# Substitutions in a minibinder against a Photobacterium plasmid stabilization system protein

The starting design is an 88-residue minibinder that sets its second and third helices against a mostly helical face of a plasmid stabilization system protein from Photobacterium. All structures and outcomes here are computed predictions, plausible but untested by experiment.

Target sequence: MKETKLISLSTFENTTFDLIDYFSQWNDANKVIERVEKLIEQFESTVLDNPEMYPICQDIRELFGVANYRIFKSNGLKIVYRYDVSRRVVYAMLMLSDKQDMQKTLIDYCIVHK

Starting binder sequence: SLLVPVDRDAVVRDVARHLRAGSPRAAYEAGQEAVLLRFRGLPKKAQIRRGFVWRRQYKALRAARAGRPPASVQLSAVRRIVEIALAD

Co-folded model of the target and the binder:
């Protein structure tokens, strides 16, 4: 009866596209897109089943004073998301590699891409 | 159908208006919004693929126009990339 829904924010889409462009400098772009698609499927199949199982994002807590954002990590990539318990909606916020500065990315995308 | 109706003529005019005004980020975002709206009913992975089609087409148009005046942007060039990105 109750199914958790996924909504991707524009910041998630834009960070995903930036990541695809970045890795495509050294890899076939279609292969990079396929890897991202598989990651998103893995995110959907694990997080939507148990949205509160993953750790709270400490960088967002430190930067903005909120504790309702969480991180899903797989194979050197991260998805930052928020779960709205009352609506049963996961909001995908950012796609990052482990090498990216989380706080700088949050500032850049909150100011520029909202 | 799962595809949301999008007024393609309006999208073409909006993208071209922003490009001609020298506002390339606003032009990109207008097209991105239209693409993601049109395909919102599809699986997320398909939405990502369609959004990236727009991004590639937009970047190719911008590269082909390097050094040209913003006001010289042709509606036909903008329509071509919008139609590719919104195609079924």

Helix 3 supplies most of the interface. The binder's Ile48 and Phe52 cover a largely hydrophobic target patch that includes Phe17, Ile20, Ile33 and Ile40. Around them, binder Lys45, Arg49, Arg55 and Lys59 pair with target carboxylates, while binder Lys44 reaches target Ser8. From helix 2, binder Gln32 hydrogen-bonds to target Asn14, and binder Leu36 rests against target Glu13.

Each round makes one substitution in the template, meaning the best binder so far, and is judged against it.

## Round 1: Glu29Pro

Glu29Pro is predicted to be damaging. The glutamate, in helix 2, only grazes target His113, yet the proline variant cannot be placed reliably on the target. Proline lacks the backbone NH that a helix needs, so a disturbed helix is a likelier cause than the lost contact.

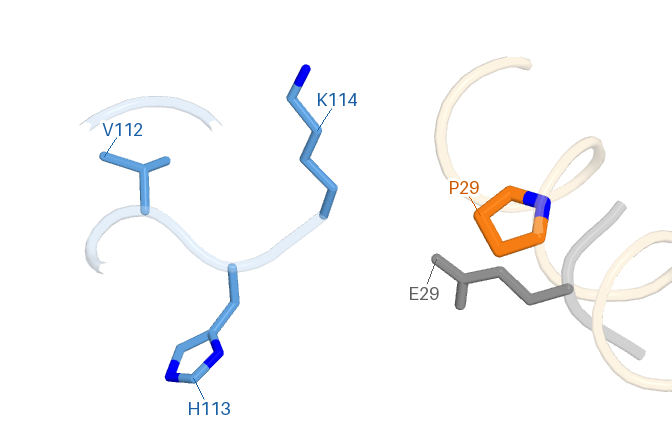
Glu29Pro beside target Val112, His113 and Lys114, with the old side chain in gray, the new one in orange and target residues in blue. Only one of the repeated predictions is pictured each time, with dashes for its possible hydrogen bonds; some don't hold up in repeat predictions, and the text doesn't count them.

## Round 2: Lys45Tyr

Lys45Tyr comes out behind in the prediction. The lysine, on helix 3, lies along target Glu37 and Glu41 and forms a salt bridge with the latter. Tyrosine yields no dependable binding geometry, plausibly because a neutral ring is a poor match for this acidic spot.

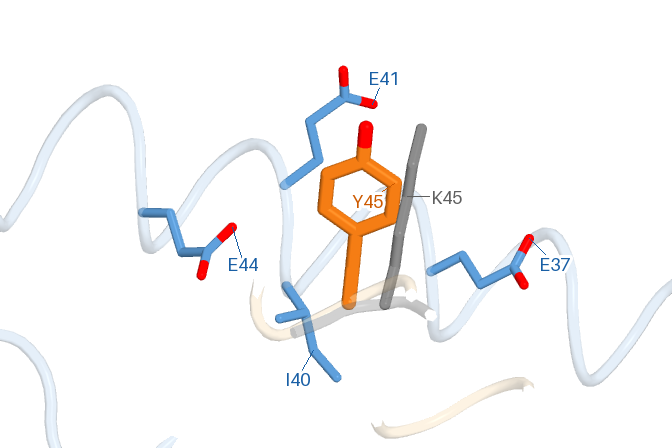
Lys45Tyr with target Glu37, Ile40, Glu41 and Glu44.

## Round 3: Arg49Asn

Arg49Asn is a predicted loss. One turn further along helix 3, the arginine forms a salt bridge with target Glu37. Asparagine is uncharged and probably too short to span that gap, and the variant's position on the target is uncertain.

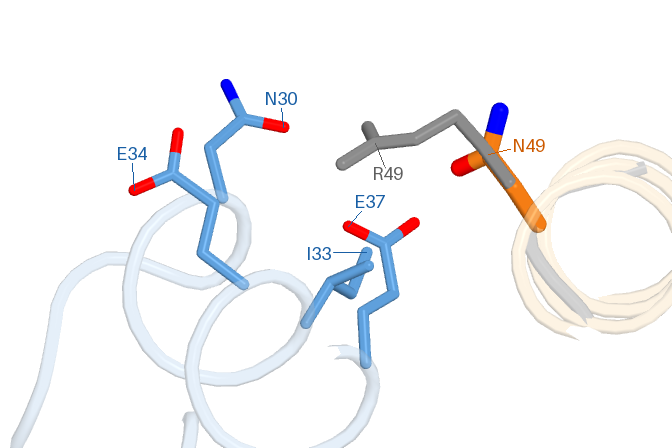
Arg49Asn, overlaid on the template's pose, with target Asn30, Ile33, Glu34 and Glu37.

## Round 4: Lys45Asn

The prediction puts Lys45Asn behind the template. It removes the charge that pairs with target Glu41, and no trustworthy complex emerges. Since a small amide and a large aromatic both fall short here, the long, positive side chain seems to be what matters.

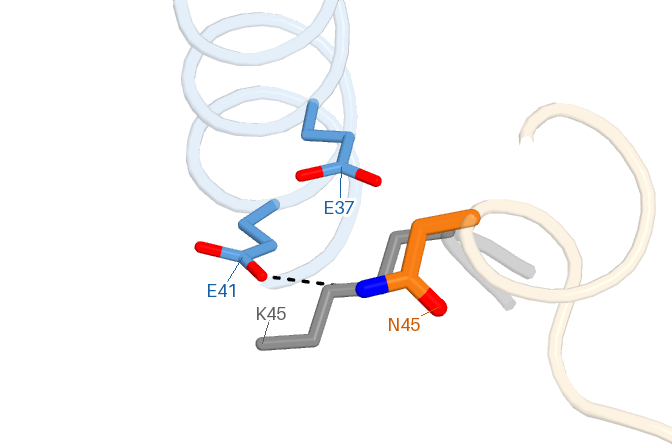
Lys45Asn with target Glu37 and Glu41.

## Round 5: Phe52Arg

For Phe52Arg, the predicted effect is damaging. The helix 3 phenylalanine nestles among target Phe17, Ile20, Asp21 and Ile33, whereas the arginine variant has no settled placement. Burying a charge among mostly nonpolar groups probably costs more than the nearby aspartate could repay.

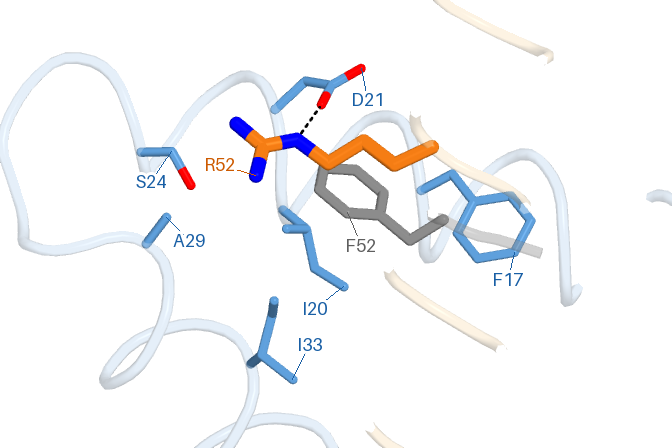
Phe52Arg among target Phe17, Ile20, Asp21, Ser24, Ala29 and Ile33.

## Round 6: Arg55Val

Arg55Val brings a predicted loss. The arginine extends from helix 3 across target Phe17 and makes salt bridges with target Asp18 and Asp21. With valine, the model cannot dock the binder convincingly. A short, branched side chain presumably offers neither the reach nor the polar tip that this site uses.

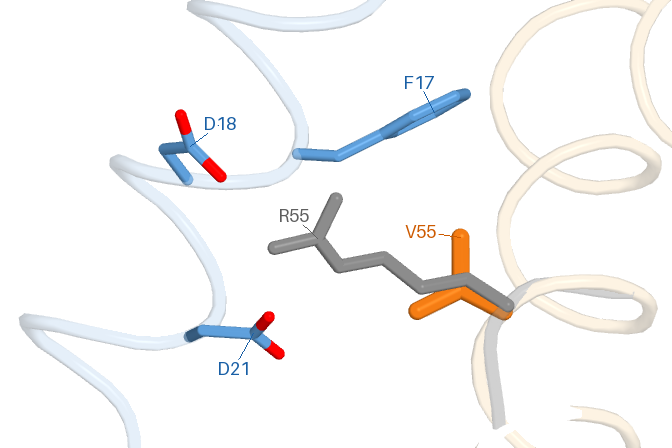
Arg55Val, superimposed on the template's pose, with target Phe17, Asp18 and Asp21.

## Round 7: Lys45Arg

Lys45Arg is predicted to be tolerated, finishing about level with the template. Arginine still lies against target Glu37 and Glu41, although the lysine's salt bridge is absent. Retaining length and positive charge may be enough. With no clear advantage to the swap, lysine stays.

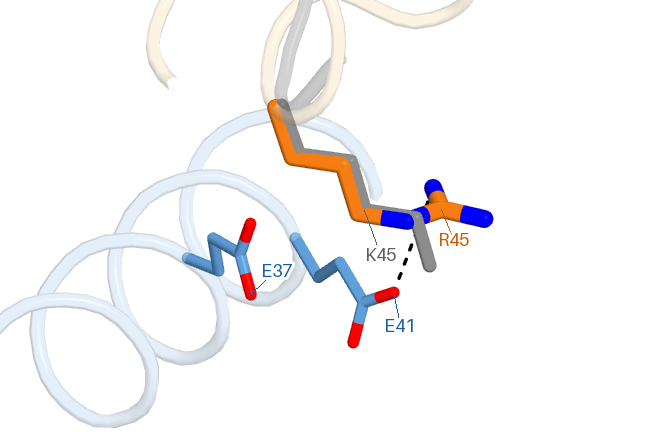
Lys45Arg with target Glu37 and Glu41.

## Round 8: Lys59Asn

Lys59Asn leaves the prediction essentially unchanged. The lysine, further down helix 3, pairs with target Asp21, while asparagine makes no persistent contact. That salt bridge appears to add little, as is common for ion pairs near solvent. The starting design remains the template.

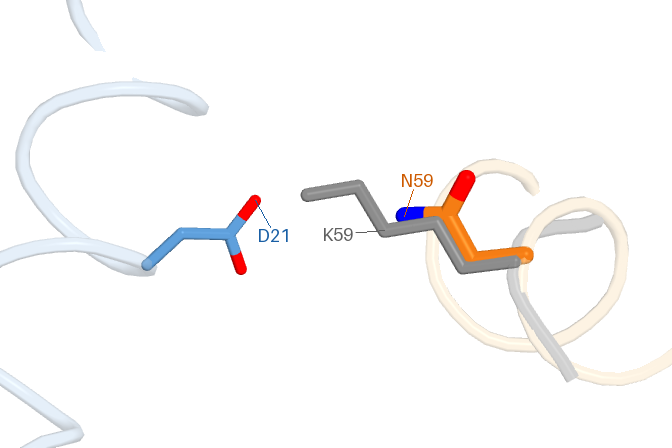
Lys59Asn with target Asp21.

## Round 9: Lys44Val

Lys44Val comes out ahead in the prediction. At the start of helix 3, lysine hydrogen-bonds to target Ser8 and touches target Ile40. Valine gives up that bond but fits against target Leu6, Ser8 and Ile40, and its backbone hydrogen-bonds to target Glu44. A compact nonpolar group seems to suit this partly hydrophobic corner.

Elsewhere, binder Gln32 gains a hydrogen bond to target Glu13, binder Leu36 meets target Ser10, and binder Ile48 reaches target Phe12, while binder Phe52 loses touch with target Asp21. Val44 joins the template.

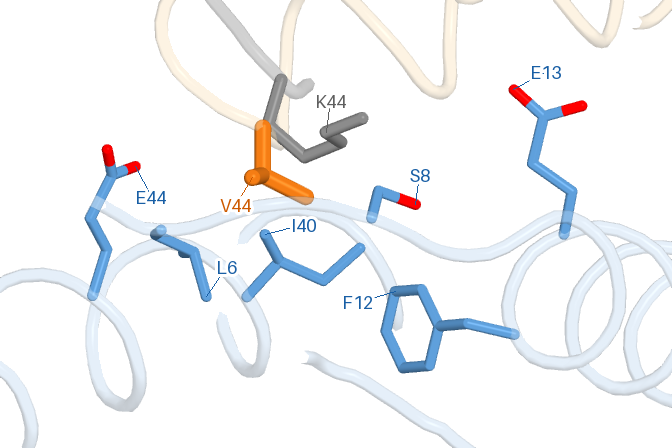
Lys44Val with target Leu6, Ser8, Phe12, Glu13, Ile40 and Glu44.

## Round 10: Gly51Tyr

Gly51Tyr is a large predicted loss. This helix 3 glycine only brushes target Glu13 and Phe17, and the tyrosine variant finds no reliable fit. Light contact does not imply spare room: the helix may pass so close to the target that a ring cannot fit between them.

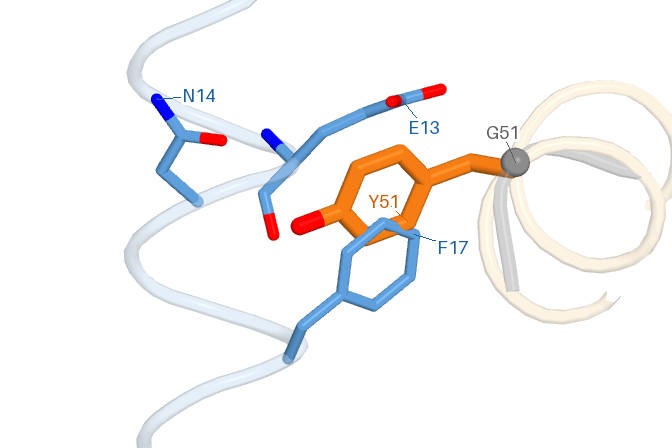
Gly51Tyr, overlaid on the template's pose, with target Glu13, Asn14 and Phe17.

## Round 11: Pro43Ile

Pro43Ile is predicted to be severely damaging. The proline sits in the loop just before helix 3, in marginal contact with target Glu44, and isoleucine leaves the binding mode unresolved. The contacts do not explain so large an effect, though proline's rigidity may help position the helix.

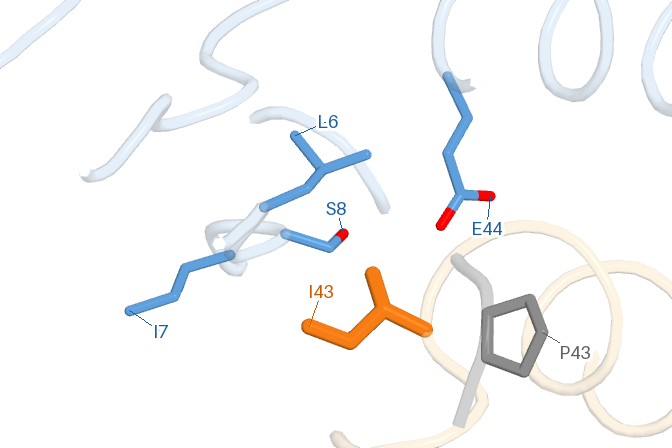
Pro43Ile, superimposed on the template's pose, with target Leu6, Ile7, Ser8 and Glu44.

## Round 12: Arg55Tyr

Arg55Tyr delivers a large predicted gain. In the template, arginine touches target Phe17 and forms salt bridges with target Asp18 and Asp21. Tyrosine instead lies against target Phe17 and Asp21 and hydrogen-bonds to target Asp18. On helix 2, binder Tyr28 now contacts and hydrogen-bonds to target Asn14, while binder Gln32 loses its bond to target Glu13.

A ring with a polar tip apparently serves this mixed aromatic and acidic surface better than a flexible cation does. Tyr55 is carried forward with Val44.

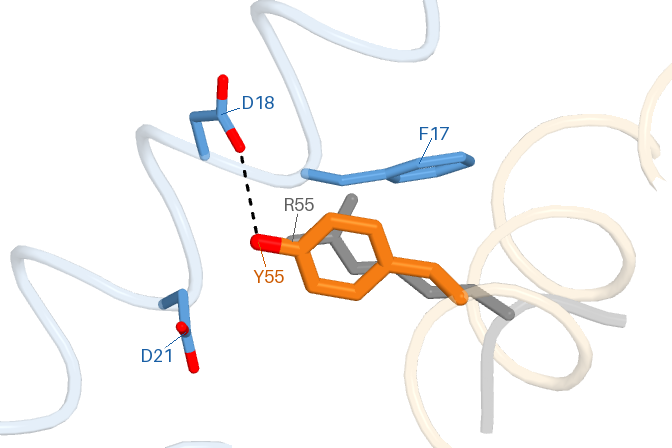
Arg55Tyr with target Phe17, Asp18 and Asp21.

## Round 13: Tyr55Glu

Tyr55Glu falls far behind in the prediction. Glutamate still touches target Phe17, but it loses the hydrogen bond to target Asp18 and puts a negative charge near target Asp21, so repulsion is a likely cause. Binder Tyr28 also lets go of target Asn14, and binder Ile48 of target Phe17, although binder Gln32 regains its bond to target Glu13.

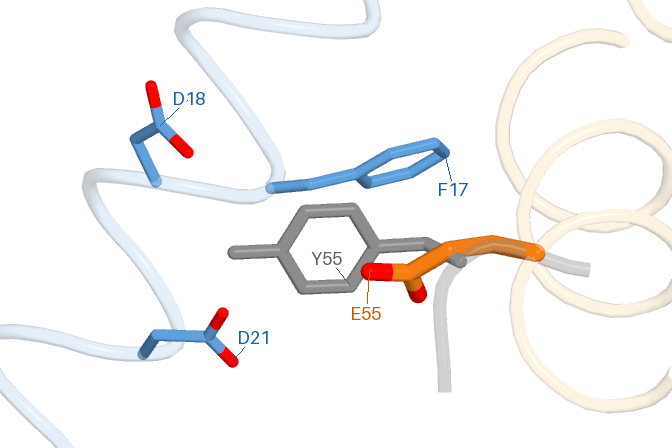
Tyr55Glu with target Phe17, Asp18 and Asp21.

## Round 14: Tyr55Trp

With Tyr55Trp, the result is a predicted loss. Tryptophan keeps the contacts with target Phe17 and Asp21 but lacks the hydrogen bond to target Asp18. Binder Gln32 again bonds to target Glu13, while binder Lys45 and Ile48 lose their packing against target Glu37 and Phe17, respectively. Tyrosine's hydroxyl, its smaller ring or both probably matter, and it stays in the template.

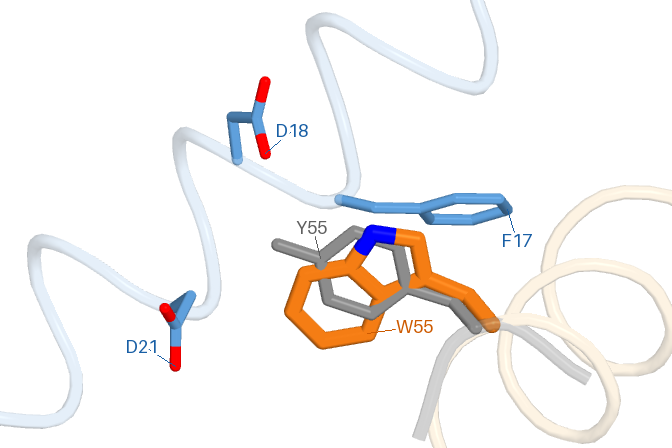
Tyr55Trp with target Phe17, Asp18 and Asp21.

## Round 15: Leu36Arg

Leu36Arg is predicted to be strongly advantageous. The helix 2 leucine leans on target Ser10 and Glu13. Arginine keeps those contacts, extends to target Leu9, hydrogen-bonds to the backbone of target Ser8 and forms a salt bridge with target Glu13. Binder Gln32 also recovers its bond to that glutamate. The gain probably comes from engaging polar groups that leucine can only cover. Arg36 enters the template.

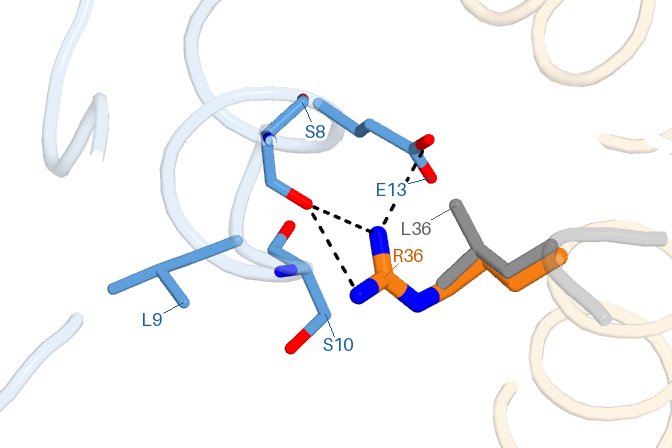
Leu36Arg with target Ser8, Leu9, Ser10 and Glu13.

## Round 16: Gly51Val

Gly51Val comes out far behind in the prediction. Glycine just skims target Phe17, and with valine no credible complex is found. As tyrosine also fares badly here, crowding is the simplest inference, and glycine stays.

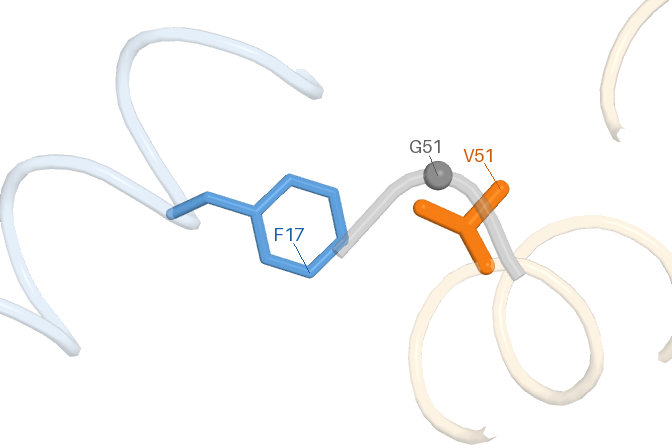
Gly51Val with target Phe17.

## The resulting design

The best design overall is Leu36Arg/Lys44Val/Arg55Tyr. It comes out far ahead of the start in the prediction, and its interface is modelled with confidence.

Final binder sequence: SLLVPVDRDAVVRDVARHLRAGSPRAAYEAGQEAVRLRFRGLPVKAQIRRGFVWYRQYKALRAARAGRPPASVQLSAVRRIVEIALAD

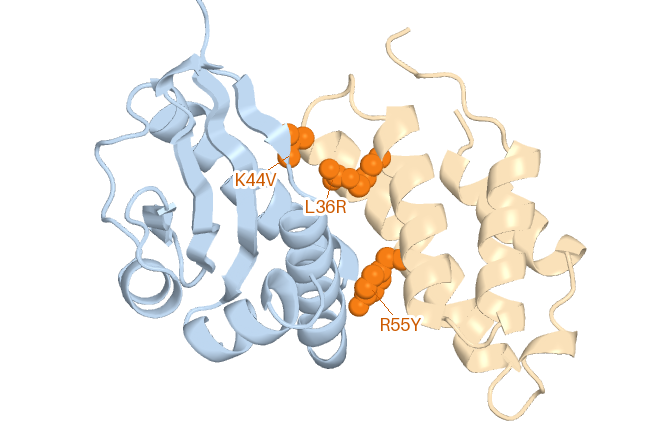
The whole final complex, with the target in pale blue, the binder in pale orange and the Leu36Arg/Lys44Val/Arg55Tyr side chains as orange spheres.

## What this target wants from a binder

The predictions favor a nonpolar strip along binder helix 3: Val44 against target Leu6 and Ile40, Ile48 against target Phe12 and Phe17, and Phe52 against target Phe17, Ile20 and Ile33. At binder position 55, tyrosine is the best residue tried, apparently because it covers target Phe17 while hydrogen-bonding to target Asp18.

Around that strip, they favor long, positive side chains facing glutamates: binder Arg36 for target Glu13, lysine or arginine at binder position 45 for target Glu41, and binder Arg49 for target Glu37. Binder Tyr28 and Gln32 add hydrogen bonds to target Asn14, whereas the salt bridge from binder Lys59 looks dispensable.

On the binder, the predictions argue against arginine at 52, an acidic or short side chain at 55, and neutral replacements at 45 or 49. Residues that hardly touch the target deserve care too: the modelled results favor keeping the binder's Gly51 and Pro43, and keeping proline out of position 29 in helix 2.